Engineer: Which surface of the target does the binder cover?

Analyst: A largely helical patch, rich in charged side chains with leucines among them, on a calcineurin-like phosphoesterase domain-containing protein from Flavobacteriaceae. All structures and outcomes here are computed predictions, not measurements.

Engineer: The target sequence is MKKILLLSDTHSYIDDDVLKYVKQADEVWHAGDIGDLKVTDAIKELKPLRGVYGNIDDAKTRGEFPEHNRFMCEDVDVWITHIGGYPPKYNLRVIEEIRKNPPKILFLGILIF

The starting antibody Fv is VH: QVQLVQSGAEVKKPGSSVKVSCKASGYTFTDYNMHWVRQAPGQGLEWIGYINPKIGDTEYNQKFKDKATITADESTNTAYMELSSLRSEDTAVYYCARAAAAEHYWGQGTLVTVSS VL: DIQMTQSPSTLSASVGDRVTITCSASSSRYFLHWYQQKPGKAPKLLIYTADDLASGVPARFSGSGSGTEFTLTISSLQPDDFATYYCHQYKNGPRTFGQGTKVEVK

Computed backbone of the complex, before any changes:
């Protein structure tokens, strides 16, 4: 059984406590708002990393990471996305795809406060 | 089988430049950053920088920002490091390396000798 | 930039000895790796993230420490272990190596 570290909204910063959790995990999933690629460069030298870009991420980050990342993990259908909206104004394309082809796990990096 | 094969030894005069190559095989070249490390004769290891070959982004040790230029060519699975304005203190073995968790792979090293 | 200081610089030992090498970092925010290097060869990873054994490395090698102080231990030195050892700090930004510790036959 894999241990997954779920991250979001690092905003160009990663500290020693987060790296400690990366060491304990089997994989890391990042739901966007990465900021500086130094964050994900540090993670992927330690563990397999799956990521998406978020609202604050620049062209370089968007060149490396997709908007949506959907994959199988131990026979579980997983979808990672960073929805750039607020409830109830979630991205309509994401909502429609969920209805048509629902995943078993949906990880959202929403900037909702 | 992961392999990193570097270009051959170079002898250069002060003020010239050199471009060292590192050809990768046995893995998806764009999935991992490629690092460059040097070792002067009888000295320790110094990290120069890395490139993310998927997007061409680089990070440098401040000491080498004006000395080294790291590039990659996805079509040939090859990383390059160019050293400019060579001086005698740049004489070293230069290594490429791919670091990932429990498995690190290093090229065989390229000796660059700078002499007048 | 983070300074990495190894101790000792040179260590004379016999086969069977317990060998301990230390690495001190100038800042407490780094994880580190340990490498072995033999003359004319590229470095080989021994320990990553302070205490995880790299693939294919014998169990006589172990790492410990956190914060600013880290230790590489060889529980019973073997003939193949005479080499130079480097610590290497891992984190965002510049990566740095210790100056090295040469382990040589007594």

HC and LC denote its heavy and light chains, each numbered sequentially.

The first step pairs LC Asp52Gln with LC Asn92Arg. Asp52 forms a salt bridge with target Lys23, while Asn92 grazes target Ile14, Lys38 and Ala42. Is predicted binding diminished?

Analyst: Yes, greatly, and no reliable pose emerges. Losing the bridge or bringing arginine near target Lys38 could each hurt.

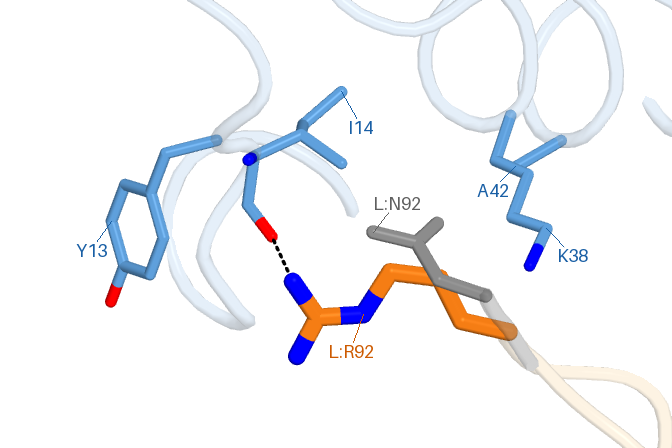
LC Asn92Arg near target Ile14, Lys38 and Ala42, with the old side chain gray, the new one orange and target residues blue. Only one of the repeated predictions is pictured each time, with dashes for its possible hydrogen bonds; the text counts only contacts that most of the models share.

Engineer: Evaluate HC Asp57Val with LC Lys91Asn. The originals form salt bridges with target Lys60 and Asp16, respectively.

Analyst: A far worse predicted binder, with no dependable placement. Both charge pairs are removed together, so neither can be singled out.

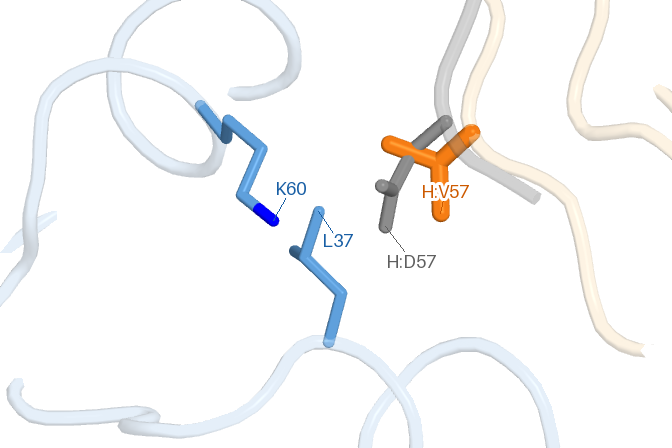
HC Asp57Val beside target Leu37 and Lys60.

Engineer: Take HC Ala99Phe, HC Ala101Ile and LC Thr49Val. Ala99 brushes target Glu45, Ala101 hydrogen-bonds to its backbone, and Thr49 hydrogen-bonds to target Lys23. The last two also touch target Leu46. Good idea or bad?

Analyst: Good; predicted affinity rises, and this becomes the working design. The pose shifts: Ile101 rests against target Pro48 and makes backbone hydrogen bonds with Lys44 and Glu45. HC Asp31, Tyr32 and Ala102 join in there, while HC His35, HC Tyr50 and LC Val49 lose hydrogen bonds. Phe99 still only brushes Glu45. A better-seated CDR-H3 may outweigh the losses.

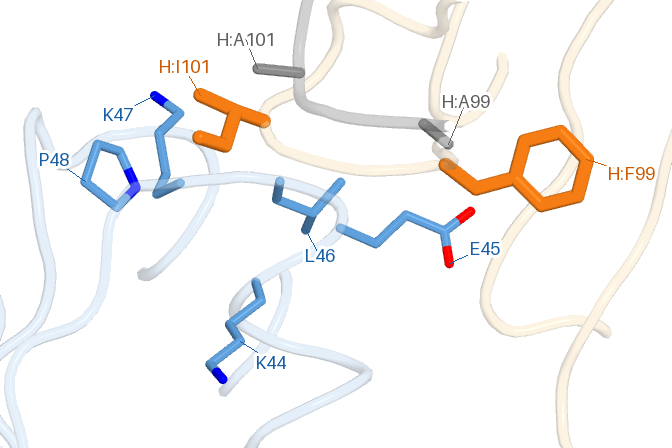
HC Ala101Ile and Ala99Phe along target Lys44 through Pro48.

Engineer: Would reverting with LC Val49Thr be a gain or a loss? Valine lies against target Lys23 and Leu46.

Analyst: A predicted gain, carried forward. Threonine keeps that packing and restores the hydrogen bonds to Lys23, its hydroxyl offering a polar partner at similar size. So the previous gain probably came from the HC mutations.

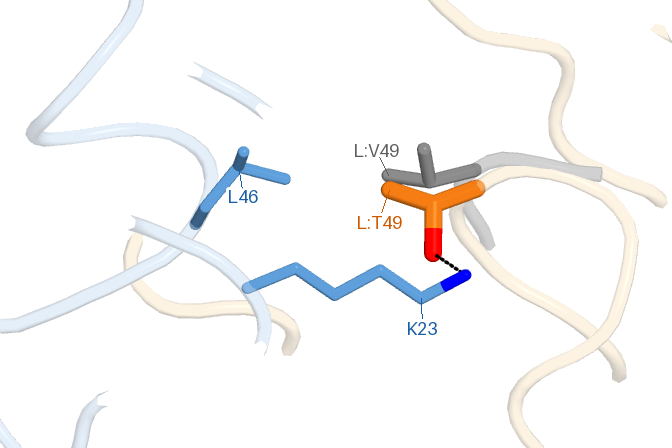
LC Val49Thr beside target Lys23 and Leu46.

Engineer: Do HC Ala102Val, LC Thr49Glu and LC Asn92Ala diminish binding? Ala102 bonds to target Glu45 backbone to backbone, Thr49 holds target Lys23, and Asn92 skims target Lys38.

Analyst: Yes, sharply in the prediction, leaving the pose uncertain. Glutamate complements lysine's charge but may be too long here; either other mutation could also be responsible.

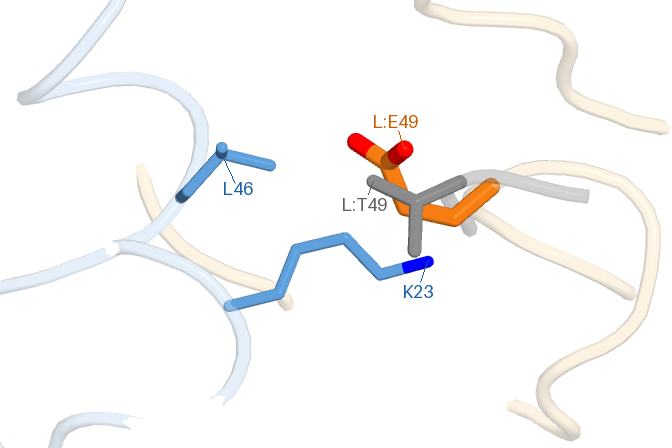
LC Thr49Glu near target Lys23 and Leu46.

Engineer: Evaluate HC Asp57Tyr with HC His104Arg. Asp57 pairs with target Lys60; His104 hardly reaches target Glu45.

Analyst: A much worse predicted binder, without a trustworthy pose. Both replacements are larger, so crowding is plausible.

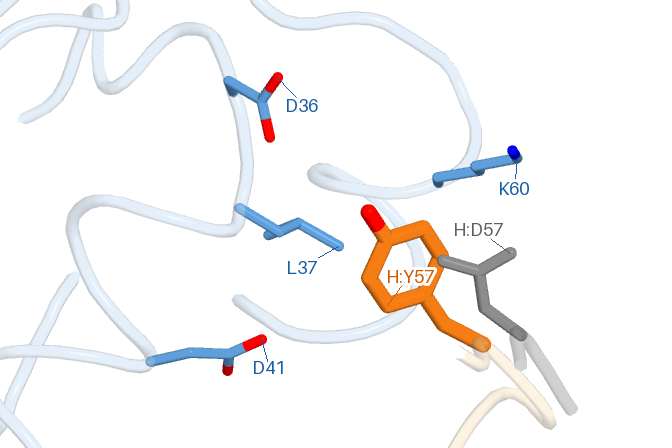
HC Asp57Tyr among target Asp36, Leu37, Asp41 and Lys60.

Engineer: LC Arg29Lys, His33Ser and Tyr90Met: good idea or bad? Arg29 grazes target Asp16, His33 grazes target Glu45, and Tyr90 presses against that glutamate.

Analyst: Bad; predicted binding drops steeply, with no settled pose. Removing both rings near Glu45 may strip away its support.

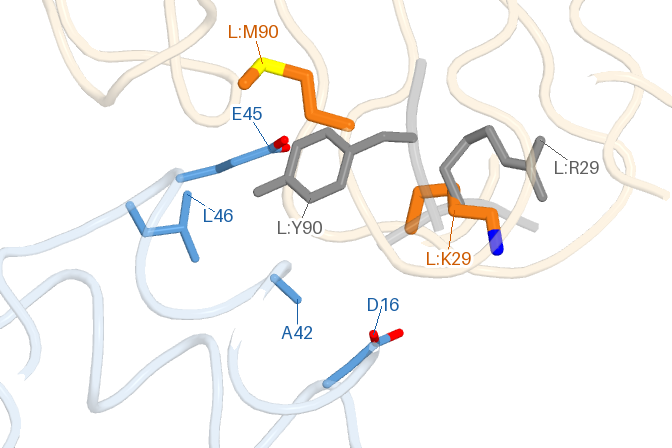
LC Tyr90Met and Arg29Lys with target Asp16, Ala42, Glu45 and Leu46.

Engineer: Gain or loss for LC Thr49Phe alone? Threonine bonds to target Lys23 and touches Leu46.

Analyst: A large predicted loss, with no convincing pose. Phenylalanine lacks the hydroxyl and probably overfills the space.

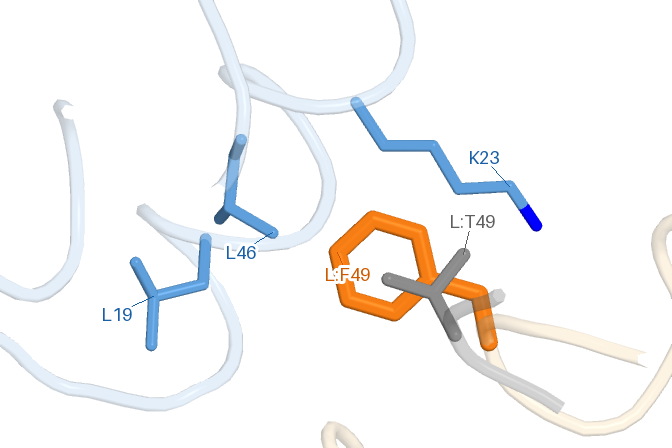
LC Thr49Phe near target Leu19, Lys23 and Leu46.

Engineer: Does LC Phe31Val diminish binding? The ring lies against target Leu19 and Leu46.

Analyst: Yes, predicted binding falls. Valine only skims target Leu19 and Glu45, apparently too short to cover the hydrophobic patch.

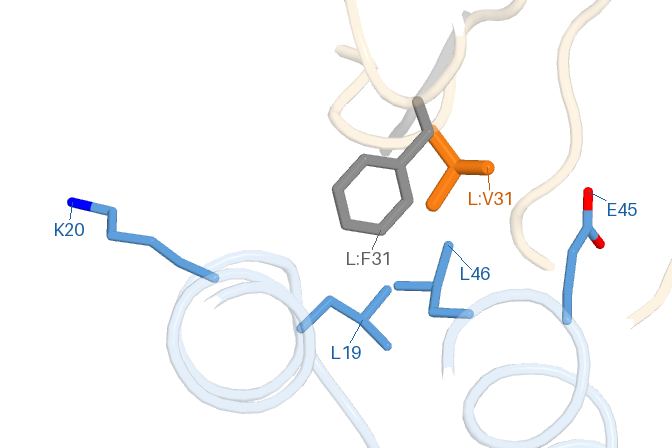
LC Phe31Val facing target Leu19, Lys20, Glu45 and Leu46.

Engineer: Evaluate HC His35Asn with LC Pro94Leu. Neither original now touches the target consistently.

Analyst: A better predicted binder, and the new working design. The replacements make no lasting contact either. HC Ile55 gains packing against target Glu64 and HC Ile101 against target Leu46, which LC Thr49 releases. The effect may be indirect; the contacts don't reveal which mutation matters.

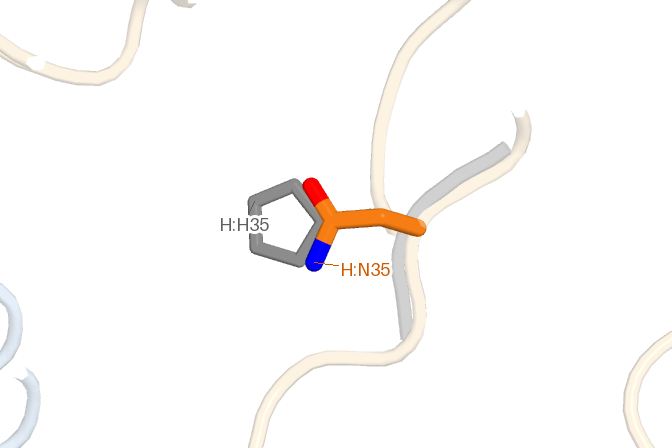
HC His35Asn, with no target residue close enough to draw.

Engineer: LC Phe31Trp with LC Asp52Ser: good idea or bad? Phe31 now covers target Leu19, Ala42, Glu45 and Leu46; Asp52 pairs with target Lys23.

Analyst: Bad; predicted binding drops heavily. The pose shifts, tryptophan retains only Ala42, and serine loses hold of the target. HC Ile101, LC Tyr30 and LC His33 also shed contacts. Excess bulk, the missing charge or both could explain it.

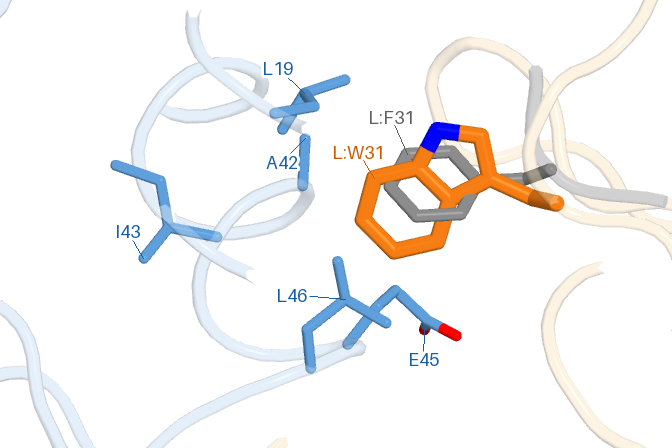
LC Phe31Trp among target Leu19, Ala42, Glu45 and Leu46.

Engineer: Is HC Ile55Gln a gain or a loss? Isoleucine sits against target Lys60, Gly63 and Glu64.

Analyst: A predicted loss, although glutamine keeps those contacts and adds a hydrogen bond to the Gly63 backbone. That bond may not repay the cost of shielding a polar group from water.

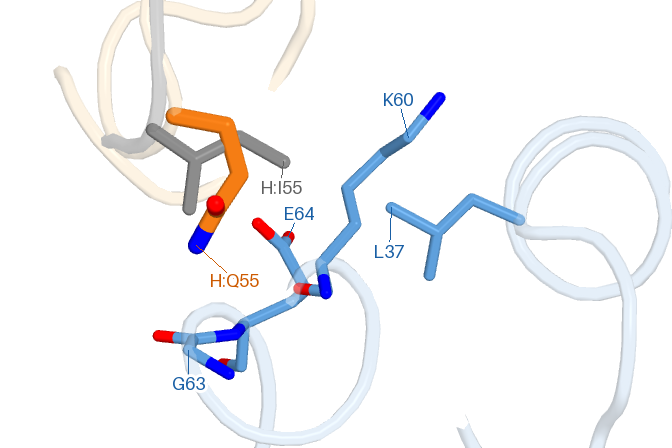
HC Ile55Gln beside target Lys60, Gly63 and Glu64.

Engineer: Do HC Asn52Leu and LC Phe31Tyr diminish binding? Asn52 hydrogen-bonds to target Glu64, and Phe31 covers the patch around target Leu19 and Leu46.

Analyst: Yes, markedly in the prediction, and the pose is unresolved. Leucine cannot make that bond, and tyrosine's hydroxyl may suit the patch poorly.

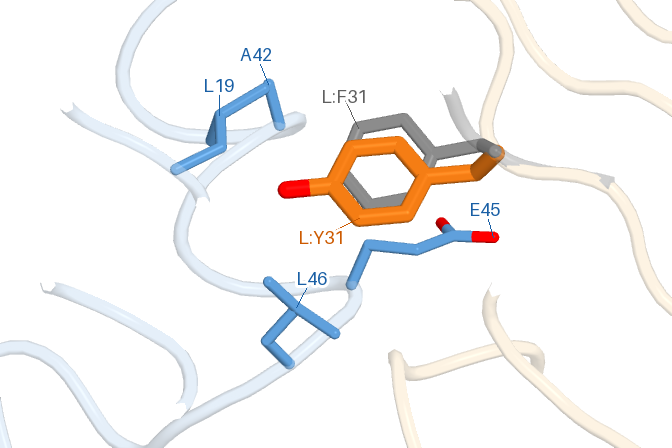
LC Phe31Tyr laid onto the working design's pose, near target Leu19, Ala42, Glu45 and Leu46.

Engineer: Evaluate HC Asp57Ser alone. Aspartate lies against target Lys60 in a salt bridge.

Analyst: About equivalent in predicted binding, so Asp57 stays. Serine scarcely reaches Lys60, suggesting the bridge is dispensable. The earlier valine and tyrosine variants may have suffered from their shape or their companion mutations.

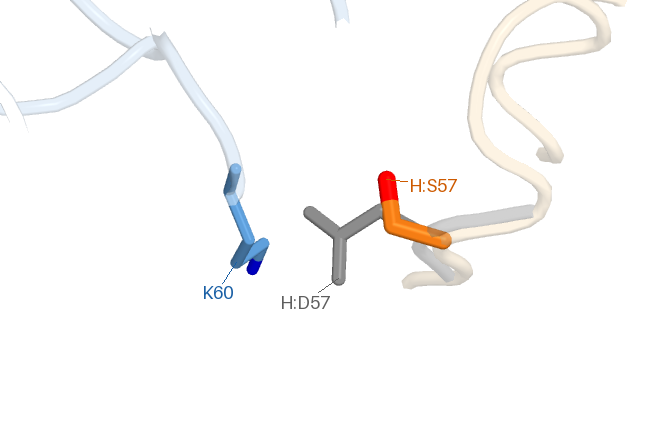
HC Asp57Ser beside target Lys60.

Engineer: HC Tyr32Trp, HC Ile55Lys and LC Thr49Trp: good idea or bad? Tyr32 leans on target Lys44, Ile55 on target Lys60, Gly63 and Glu64, and Thr49 bonds to target Lys23.

Analyst: Bad; predicted binding plunges, with no credible pose. Trp49 echoes the unfavorable phenylalanine, and Lys55 may repel target Lys60, but no cause is isolated.

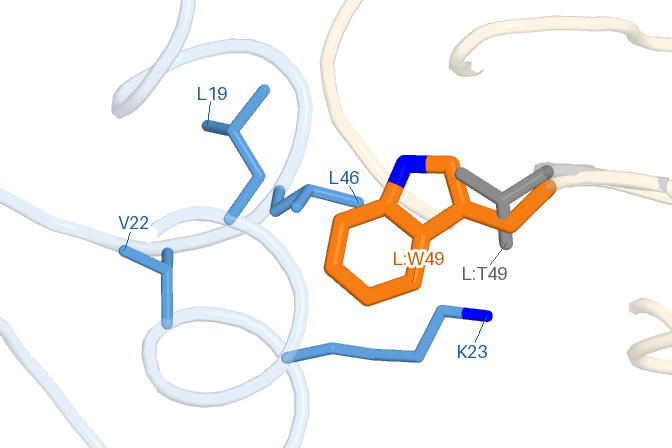
LC Thr49Trp laid onto the working design's pose, near target Leu19, Val22, Lys23 and Leu46.

Engineer: Gain or loss for LC Tyr30Leu with LC Phe31His? Tyr30 spans target Asp16, Leu19 and Lys20; Phe31 covers target Leu19, Ala42, Glu45 and Leu46.

Analyst: A large predicted loss. Leu30 disengages, and His31 keeps only Leu19 and Ala42. LC Thr49 regains target Leu46, but HC Ile101 and LC Tyr48 leave it, and HC Tyr32 leaves target Lys44. The original rings probably provide broader, more hydrophobic cover.

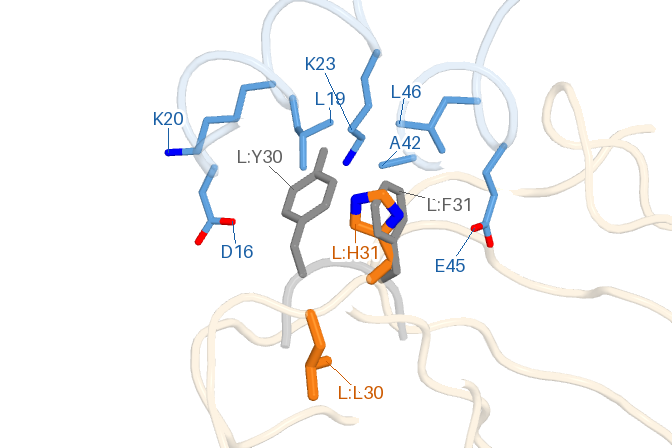
LC Phe31His and Tyr30Leu facing target Asp16, Leu19, Lys20, Ala42 and Leu46.

Engineer: Which design comes out best?

Analyst: The one carrying HC His35Asn, Ala99Phe and Ala101Ile with LC Pro94Leu. It is predicted to bind far better than the start, with a confidently modelled interface.

Its sequence is VH: QVQLVQSGAEVKKPGSSVKVSCKASGYTFTDYNMNWVRQAPGQGLEWIGYINPKIGDTEYNQKFKDKATITADESTNTAYMELSSLRSEDTAVYYCARFAIAEHYWGQGTLVTVSS VL: DIQMTQSPSTLSASVGDRVTITCSASSSRYFLHWYQQKPGKAPKLLIYTADDLASGVPARFSGSGSGTEFTLTISSLQPDDFATYYCHQYKNGLRTFGQGTKVEVK

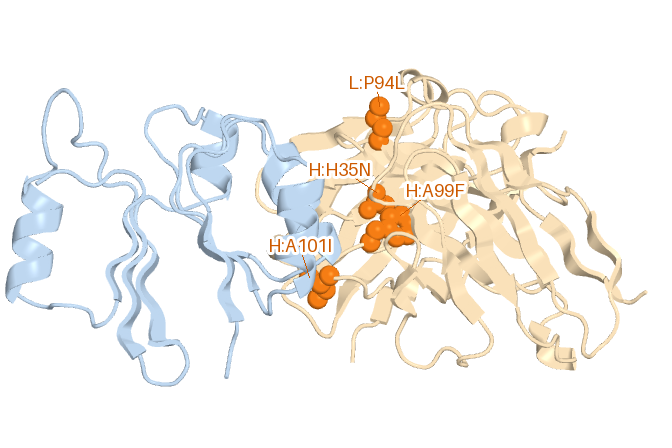
The final complex, target pale blue and binder pale orange, with side chains that differ from the start as orange spheres.

Engineer: So what does this target want?

Analyst: The predictions favor hydrophobic cover for target Leu19 and Leu46, notably phenylalanine at LC 31, and a small hydroxyl-bearing threonine at LC 49 for target Lys23. They favor isoleucine at HC 55, against target Lys60, Gly63 and Glu64.

The best model also seats HC Ile101 against target Leu46 through Pro48, with CDR-H3 backbone bonds to Lys44 and Glu45. LC Asp51 and Asp52 pair with target Lys23, LC His33, Tyr90 and Arg95 surround target Glu45, and HC Asn52 bonds to target Glu64, though none of these is tested alone. HC 57 tolerates serine.

The predictions argue against bulky rings at LC 49, shrinking LC Phe31, and trading HC Ile55 for a polar side chain just to add a hydrogen bond.